Researcher: The target is a DNA-binding protein from Burkholderia pseudomallei.

Target sequence: MPRDNRLSRMLHVLIHMDRHMERATSEAIAKMLGTNPVVVRRMMAGLRDQGYVRSEKGHGGGWELVCDLDAITLLDVYRAIGEPPLFSIGPHAEQSDCLVEKAVDARMREALGEAQALLLARFGAITVGDLARDFDKRHARHKAGKRGNCAAA

Starting minibinder: SRRAKRRRLRRMIARKLRELKEAKAALRRARRRGLKLLARALQQFIASIKRFLARFFRQDPELFREVFREVMQ

A model of the two together, with the target as the first chain:
Amino acid sequence: MPRDNRLSRMLHVLIHMDRHMERATSEAIAKMLGTNPVVVRRMMAGLRDQGYVRSEKGHGGGWELVCDLDAITLLDVYRAIGEPPLFSIGPHAEQSDCLVEKAVDARMREALGEAQALLLARFGAITVGDLARDFDKRHARHKAGKRGNCAAA
Amino acid sequence: SRRAKRRRLRRMIARKLRELKEAKAALRRARRRGLKLLARALQQFIASIKRFLARFFRQDPELFREVFREVMQ
């Protein structure tokens, strides 16, 4: 199955929206995410329902942030975009009558459930603002390393 | 607007209060199962939620009390 990177891409989009201070259309976000505007509208609606963005209609409309990135956790974003599967391995929807397969599936579900609970708890303690500051720090190092004599303010 | 900001804050408070309730229950389960790493992560998560709630309370104490009564009853 293709890798699902919706969480990572949406986090990136939120940081960009905060840094540019401008509204972003569903079309522009779709281009960033490598998807179509219908999917974007669905995901952004989740963020709107949680109170993190708002939409404006008409020419010049689009989505804009309405809260501080320090008020949004990774877990908040994960939930708002529909809780996409975090693991590519695990029991499939198909059920087996084989008792050995049922026992293996139960153990696998338990282990994956514990791992997921740990991951989501950690996501709940990390804000998008934390990531934005990490990005800013790495960006500043990259610019400095790339241009030895860059005097740009 | 002021009304739109208040509505957003109400939603955020309610969500964080429900999250706190669920995280506390998850922490009790993790402790009963001896899952020390998960329990520590949940403690950090709960601490984070409490910081959000303190921020929301400072922003609008009256609204916070209204939502607290609605969610925690």

Modeller: Every structure and binding effect discussed here is computed, and none is measured.

Researcher: What does F to R at position 45 of the binder do?

Modeller: It is predicted to be damaging. F45, in the binder's second helix, rests against the target's L75, A121 and G124. Arginine keeps only the G124 contact and brings a positive charge near the target's R79, while the binder's S48 loses its hydrogen bond to the G124 backbone. This largely nonpolar patch seems a poor place for a charge. The starting design remains the template, the best design so far.

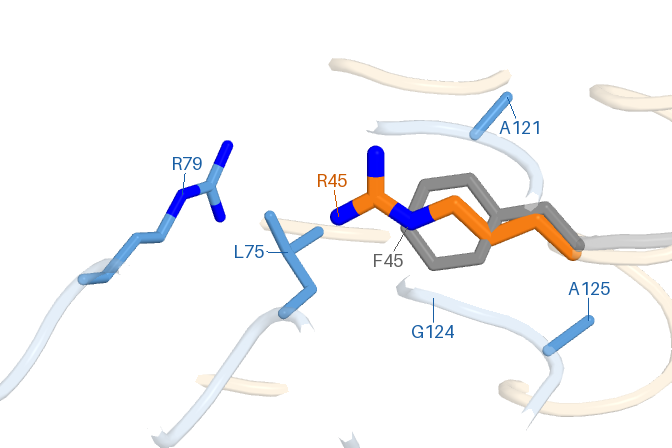
F to R at position 45 beside target L75, R79, A121 and G124, with the old side chain gray, the new one orange and target residues blue. Throughout, dashed lines are the polar contacts of just the one model drawn; the text counts only contacts that most of the models share.

Researcher: And L to P at position 38, in the same helix?

Modeller: That mutant is predicted to be strongly deleterious. Leucine packs against the target's A117 and L118, whereas proline only grazes L118, and the binder's L35 loses contact with target E114. The missing hydrophobic packing probably matters, and proline may also distort the helix because it has no backbone amide hydrogen to donate.

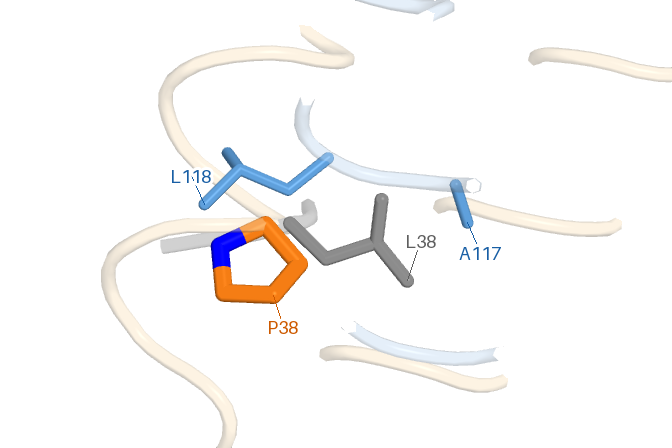
L to P at position 38, with target A117 and L118.

Researcher: How does L to P at position 35 fare?

Modeller: Here proline is predicted to be tolerated. Position 35 lies in the loop before the second helix, and proline leans on the target's E114 as leucine does. The binder's R33 loses its salt bridges to target E110 and E114 at no apparent cost, which suggests they contribute little. With no gain, the template keeps L35.

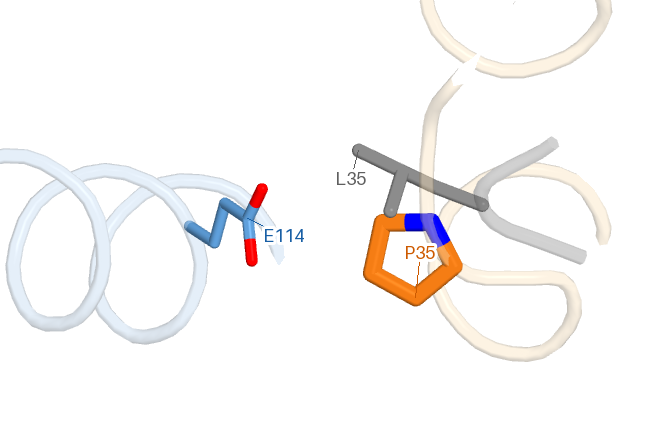
L to P at position 35, with target E114.

Researcher: What about L to A at position 38?

Modeller: The substitution is computed to be highly unfavorable. The short methyl group loses the target's A117 and hardly reaches L118. Alanine suits helices well, so backbone distortion is an unlikely cause. The loss of leucine's packing could account for both this result and the proline one.

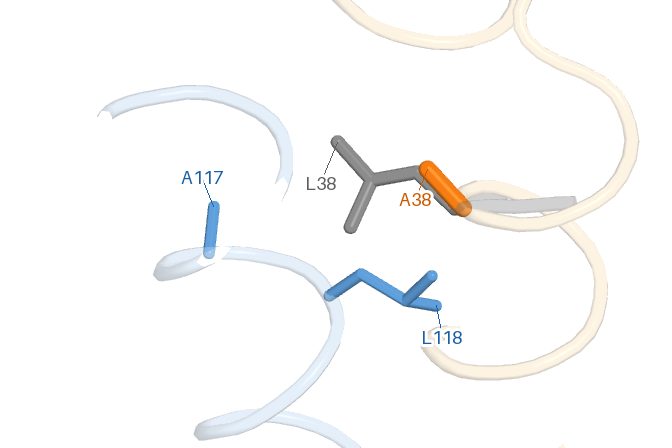
L to A at position 38, with target A117 and L118.

Researcher: Suppose we make L to K at position 35.

Modeller: The effect is predicted to be neutral. Lysine replaces leucine's packing against the target's E114 with a salt bridge to it. Leucine, proline and lysine all fare alike, so this loop position appears permissive. The template is unchanged.

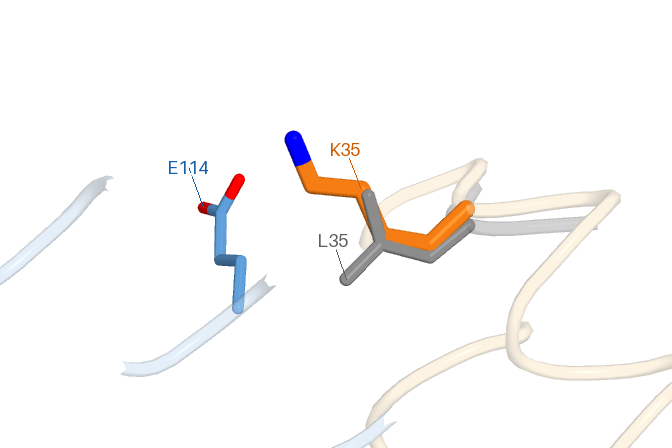
L to K at position 35, with target E114.

Researcher: What happens with R to M at position 55?

Modeller: Methionine is predicted to be tolerated, without improving on the template. R55, in the second helix, lies against the target's D68 and forms a salt bridge with it. Methionine gives up both interactions and just brushes target A71. Charge pairs on a surface compete with water, which may be why this one is dispensable.

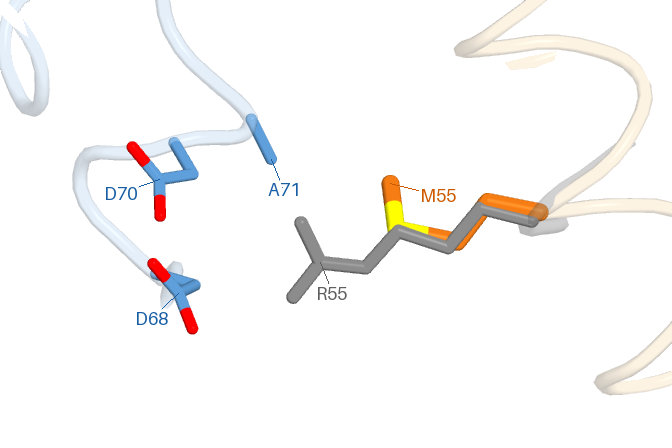
R to M at position 55, with target D68, D70 and A71.

Researcher: In the first helix, what comes of R to Y at position 8?

Modeller: It is computed to be unfavorable. R8 packs against the target's G51 and V66, though its charge sits near target R54. Tyrosine removes that repulsion but keeps only the G51 contact, and the binder's M12 gains one with target Y52. The rigid ring may follow this surface less well than a flexible chain, with the loss of V66 outweighing the gains.

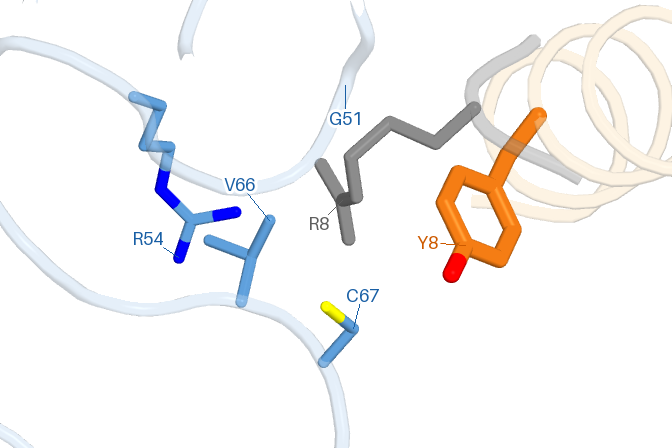
R to Y at position 8, with target G51, R54, V66 and C67.

Researcher: And R to K at position 55?

Modeller: That is predicted to be neutral. Lysine keeps the positive charge but makes no lasting contact with the target. As with methionine, losing the bridge to target D68 seems to cost little. R55 stays in the template.

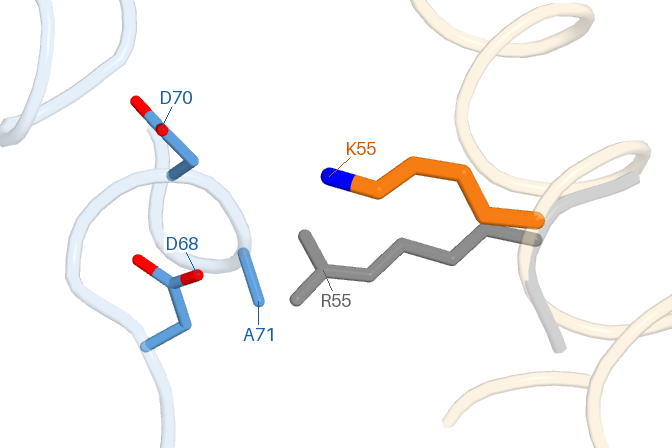
R to K at position 55, with target D68, D70 and A71.

Researcher: What does the charge reversal E to K at position 19 do?

Modeller: It is predicted to be severely damaging. E19, in the first helix, forms a salt bridge with the target's R79, despite lying near the similarly charged target D76. Lysine breaks the bridge and puts a positive charge beside R79, so attraction presumably turns into repulsion.

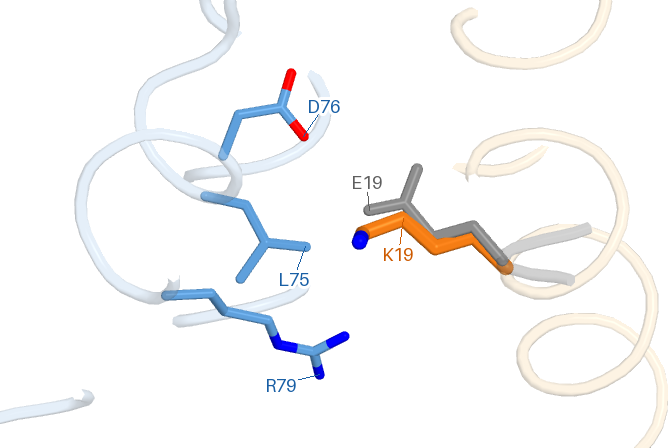
E to K at position 19, with target L75, D76 and R79.

Researcher: One helical turn along, how about E to F at position 22?

Modeller: For this mutant the effect is computed to be very unfavorable. E22 makes only glancing contact with the target's R79, and phenylalanine makes no persistent contact with the target. Those contacts do not explain so large a drop. Negative charge near R79 may help, or the glutamate may support the binder's own fold.

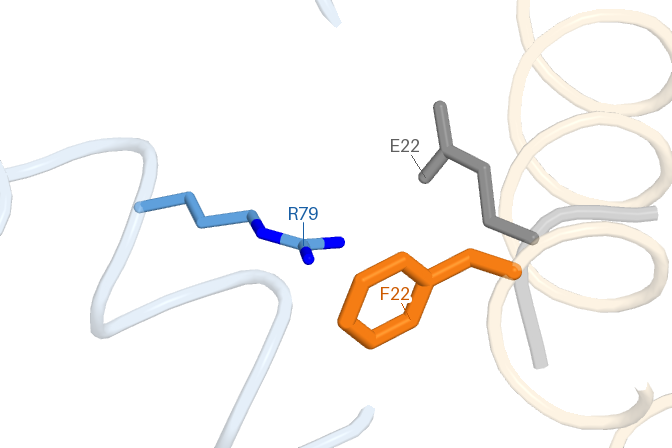
E to F at position 22, with target R79.

Researcher: What is the outcome of K to Y at position 16?

Modeller: Tyrosine is predicted to be strongly deleterious. K16, also in the first helix, forms a salt bridge with the target's D76. The mutant cannot be placed reliably on the target, so its contacts are unknown. Losing the charge pair and adding a bulky ring are both plausible causes.

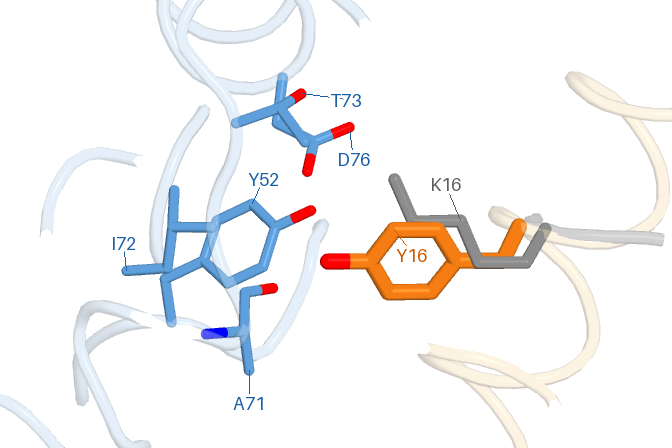
K to Y at position 16, laid onto the template's pose, with target Y52, T73 and D76.

Researcher: And L to F at position 38?

Modeller: It is predicted to be very damaging. Leucine sits against the target's A117 and L118, but with phenylalanine no trustworthy bound arrangement emerges. Since alanine and proline also fare badly, I infer that the site needs leucine's size and shape, and that being nonpolar is not enough.

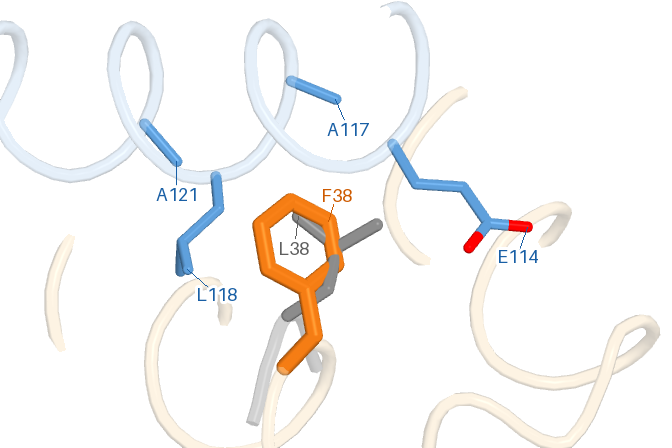
L to F at position 38, laid onto the template's pose, with target E114, A117, L118 and A121.

Researcher: How does F to L at position 45 compare with the template?

Modeller: It is computed to be unfavorable. Leucine holds on to the target's A121 and G124 but no longer reaches L75. Arginine loses L75 too, so the ring's value probably lies in spanning all three residues.

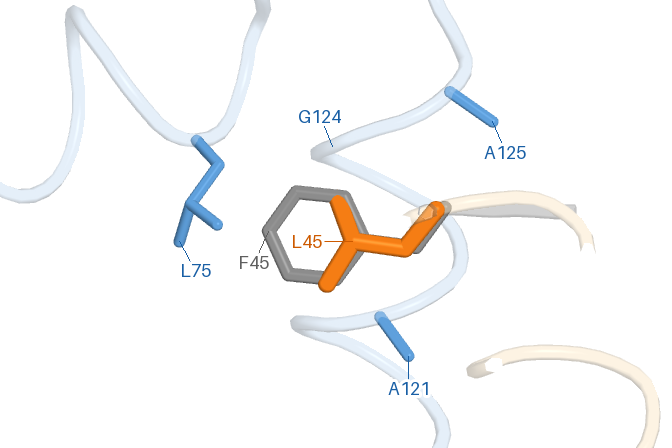
F to L at position 45, with target L75, A121, G124 and A125.

Researcher: What about E to A at position 19?

Modeller: Alanine is predicted to be deleterious, though less so than lysine. It has no stable target contact, so both the bridge to R79 and the repulsion from D76 disappear. The order of glutamate, then alanine, then lysine suggests that the target's R79 governs the charge preferred here.

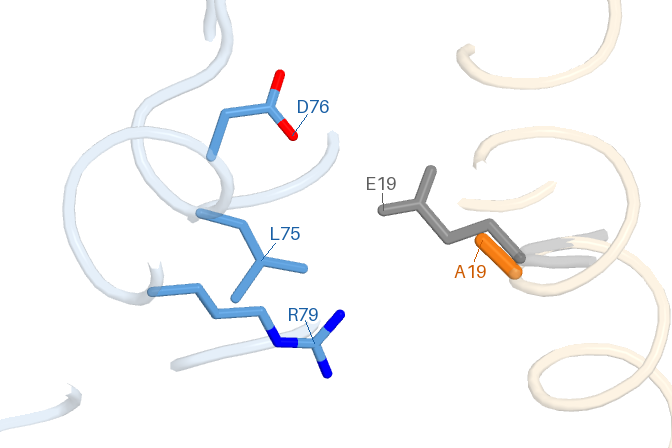
E to A at position 19, with target L75, D76 and R79.

Researcher: Does Q to M at position 44 change anything?

Modeller: It is predicted to be neutral. Both side chains, projecting from the second helix, only skim the target's A125, so a more hydrophobic residue seems to have little to bury. The template keeps Q44.

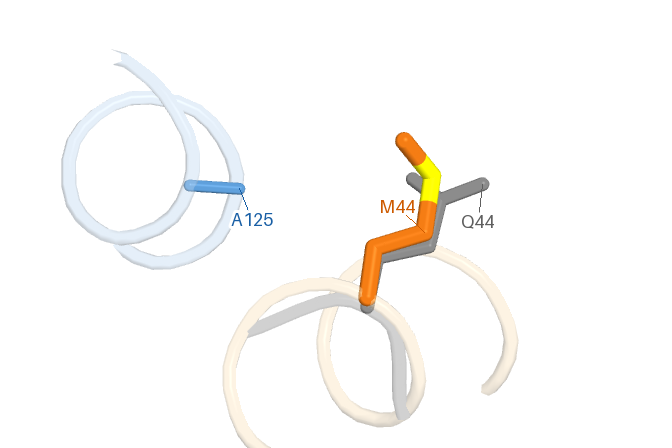
Q to M at position 44, with target A125.

Researcher: What follows from R to Q at position 11?

Modeller: This substitution is predicted to be beneficial. R11, in the first helix, hydrogen-bonds to the backbone of the target's D49. Glutamine preserves that bond and also packs against target Q50. A shorter, uncharged polar side chain may settle more easily against this part of the target. The mutant becomes the template.

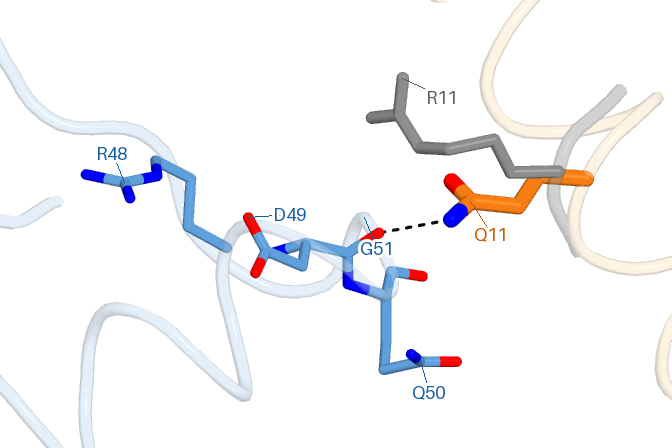
R to Q at position 11, with target R48, D49, Q50 and G51.

Researcher: On that template, what does F to I at position 52 do?

Modeller: Isoleucine is computed to be favorable. F52, in the second helix, contacts the target's A71 and T73, and isoleucine retains only A71. Its neighbors gain, however: the binder's R55 packs against target D70 and forms a salt bridge with it, and the binder's F56 reaches A71. The smaller side chain may let this stretch of helix sit closer to the target. I52 joins Q11 in the template.

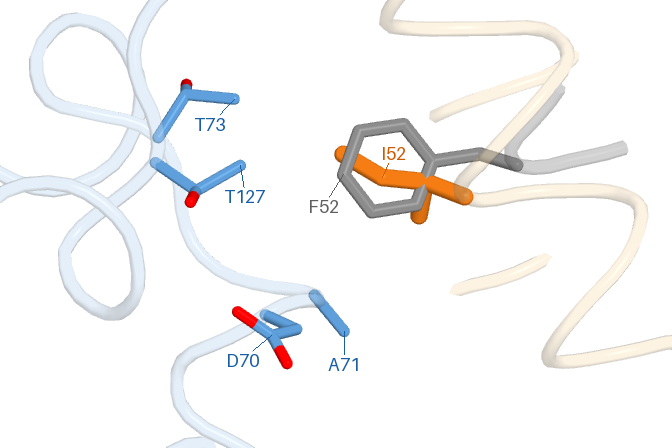
F to I at position 52, with target D70, A71 and T73.

Researcher: And Q to N at position 11?

Modeller: Asparagine is predicted to be tolerated. One methylene shorter, it loses both the hydrogen bond to the target's D49 backbone and the packing on Q50, and the binder's R15 loses its hydrogen bond to target Y52. The contacts do not explain why the outcome holds steady. It hints that glutamine's advantage comes more from removing arginine's charge or bulk than from touching Q50. The template keeps Q11.

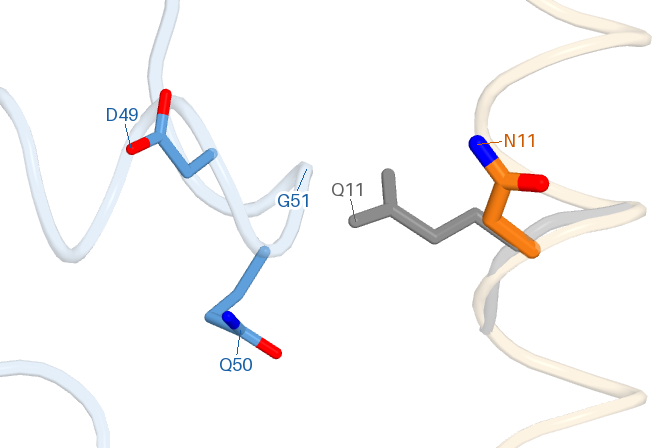
Q to N at position 11, with target D49, Q50 and G51.

Researcher: Which design is best overall?

Modeller: The one carrying R to Q at position 11 and F to I at position 52. It is predicted to be strongly advantageous relative to the start, and its interface is modelled with confidence.

Final sequence: SRRAKRRRLRQMIARKLRELKEAKAALRRARRRGLKLLARALQQFIASIKRILARFFRQDPELFREVFREVMQ

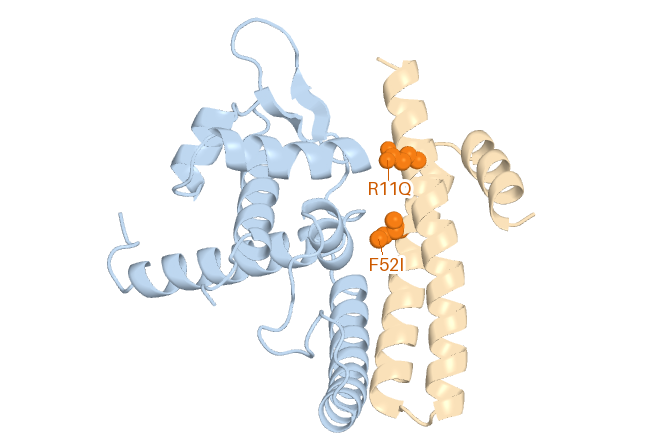
The final complex, with the target pale blue, the binder pale orange and the side chains that differ from the start as orange spheres.

Researcher: What does this target want from a binder?

Modeller: The predictions favor closely fitted hydrophobic residues on the second helix: leucine at 38 against the target's A117 and L118, phenylalanine at 45 across L75, A121 and G124, and the more compact isoleucine at 52 against A71. On the first helix they favor complementary charges, with lysine at 16 facing target D76 and glutamate at 19 facing R79. They also prefer glutamate to phenylalanine at 22, arginine to tyrosine at 8, and an uncharged amide at 11.

The binder's R15, L42 and S48 also contact the target, but no substitution tests their importance. Positions 35, 44 and 55 accept the replacements tried, though 55 is untested alongside I52. The predictions argue against shrinking or enlarging L38, giving up the ring at 45, putting positive charge near the target's R79, and introducing aromatic rings at 8, 16 or 22.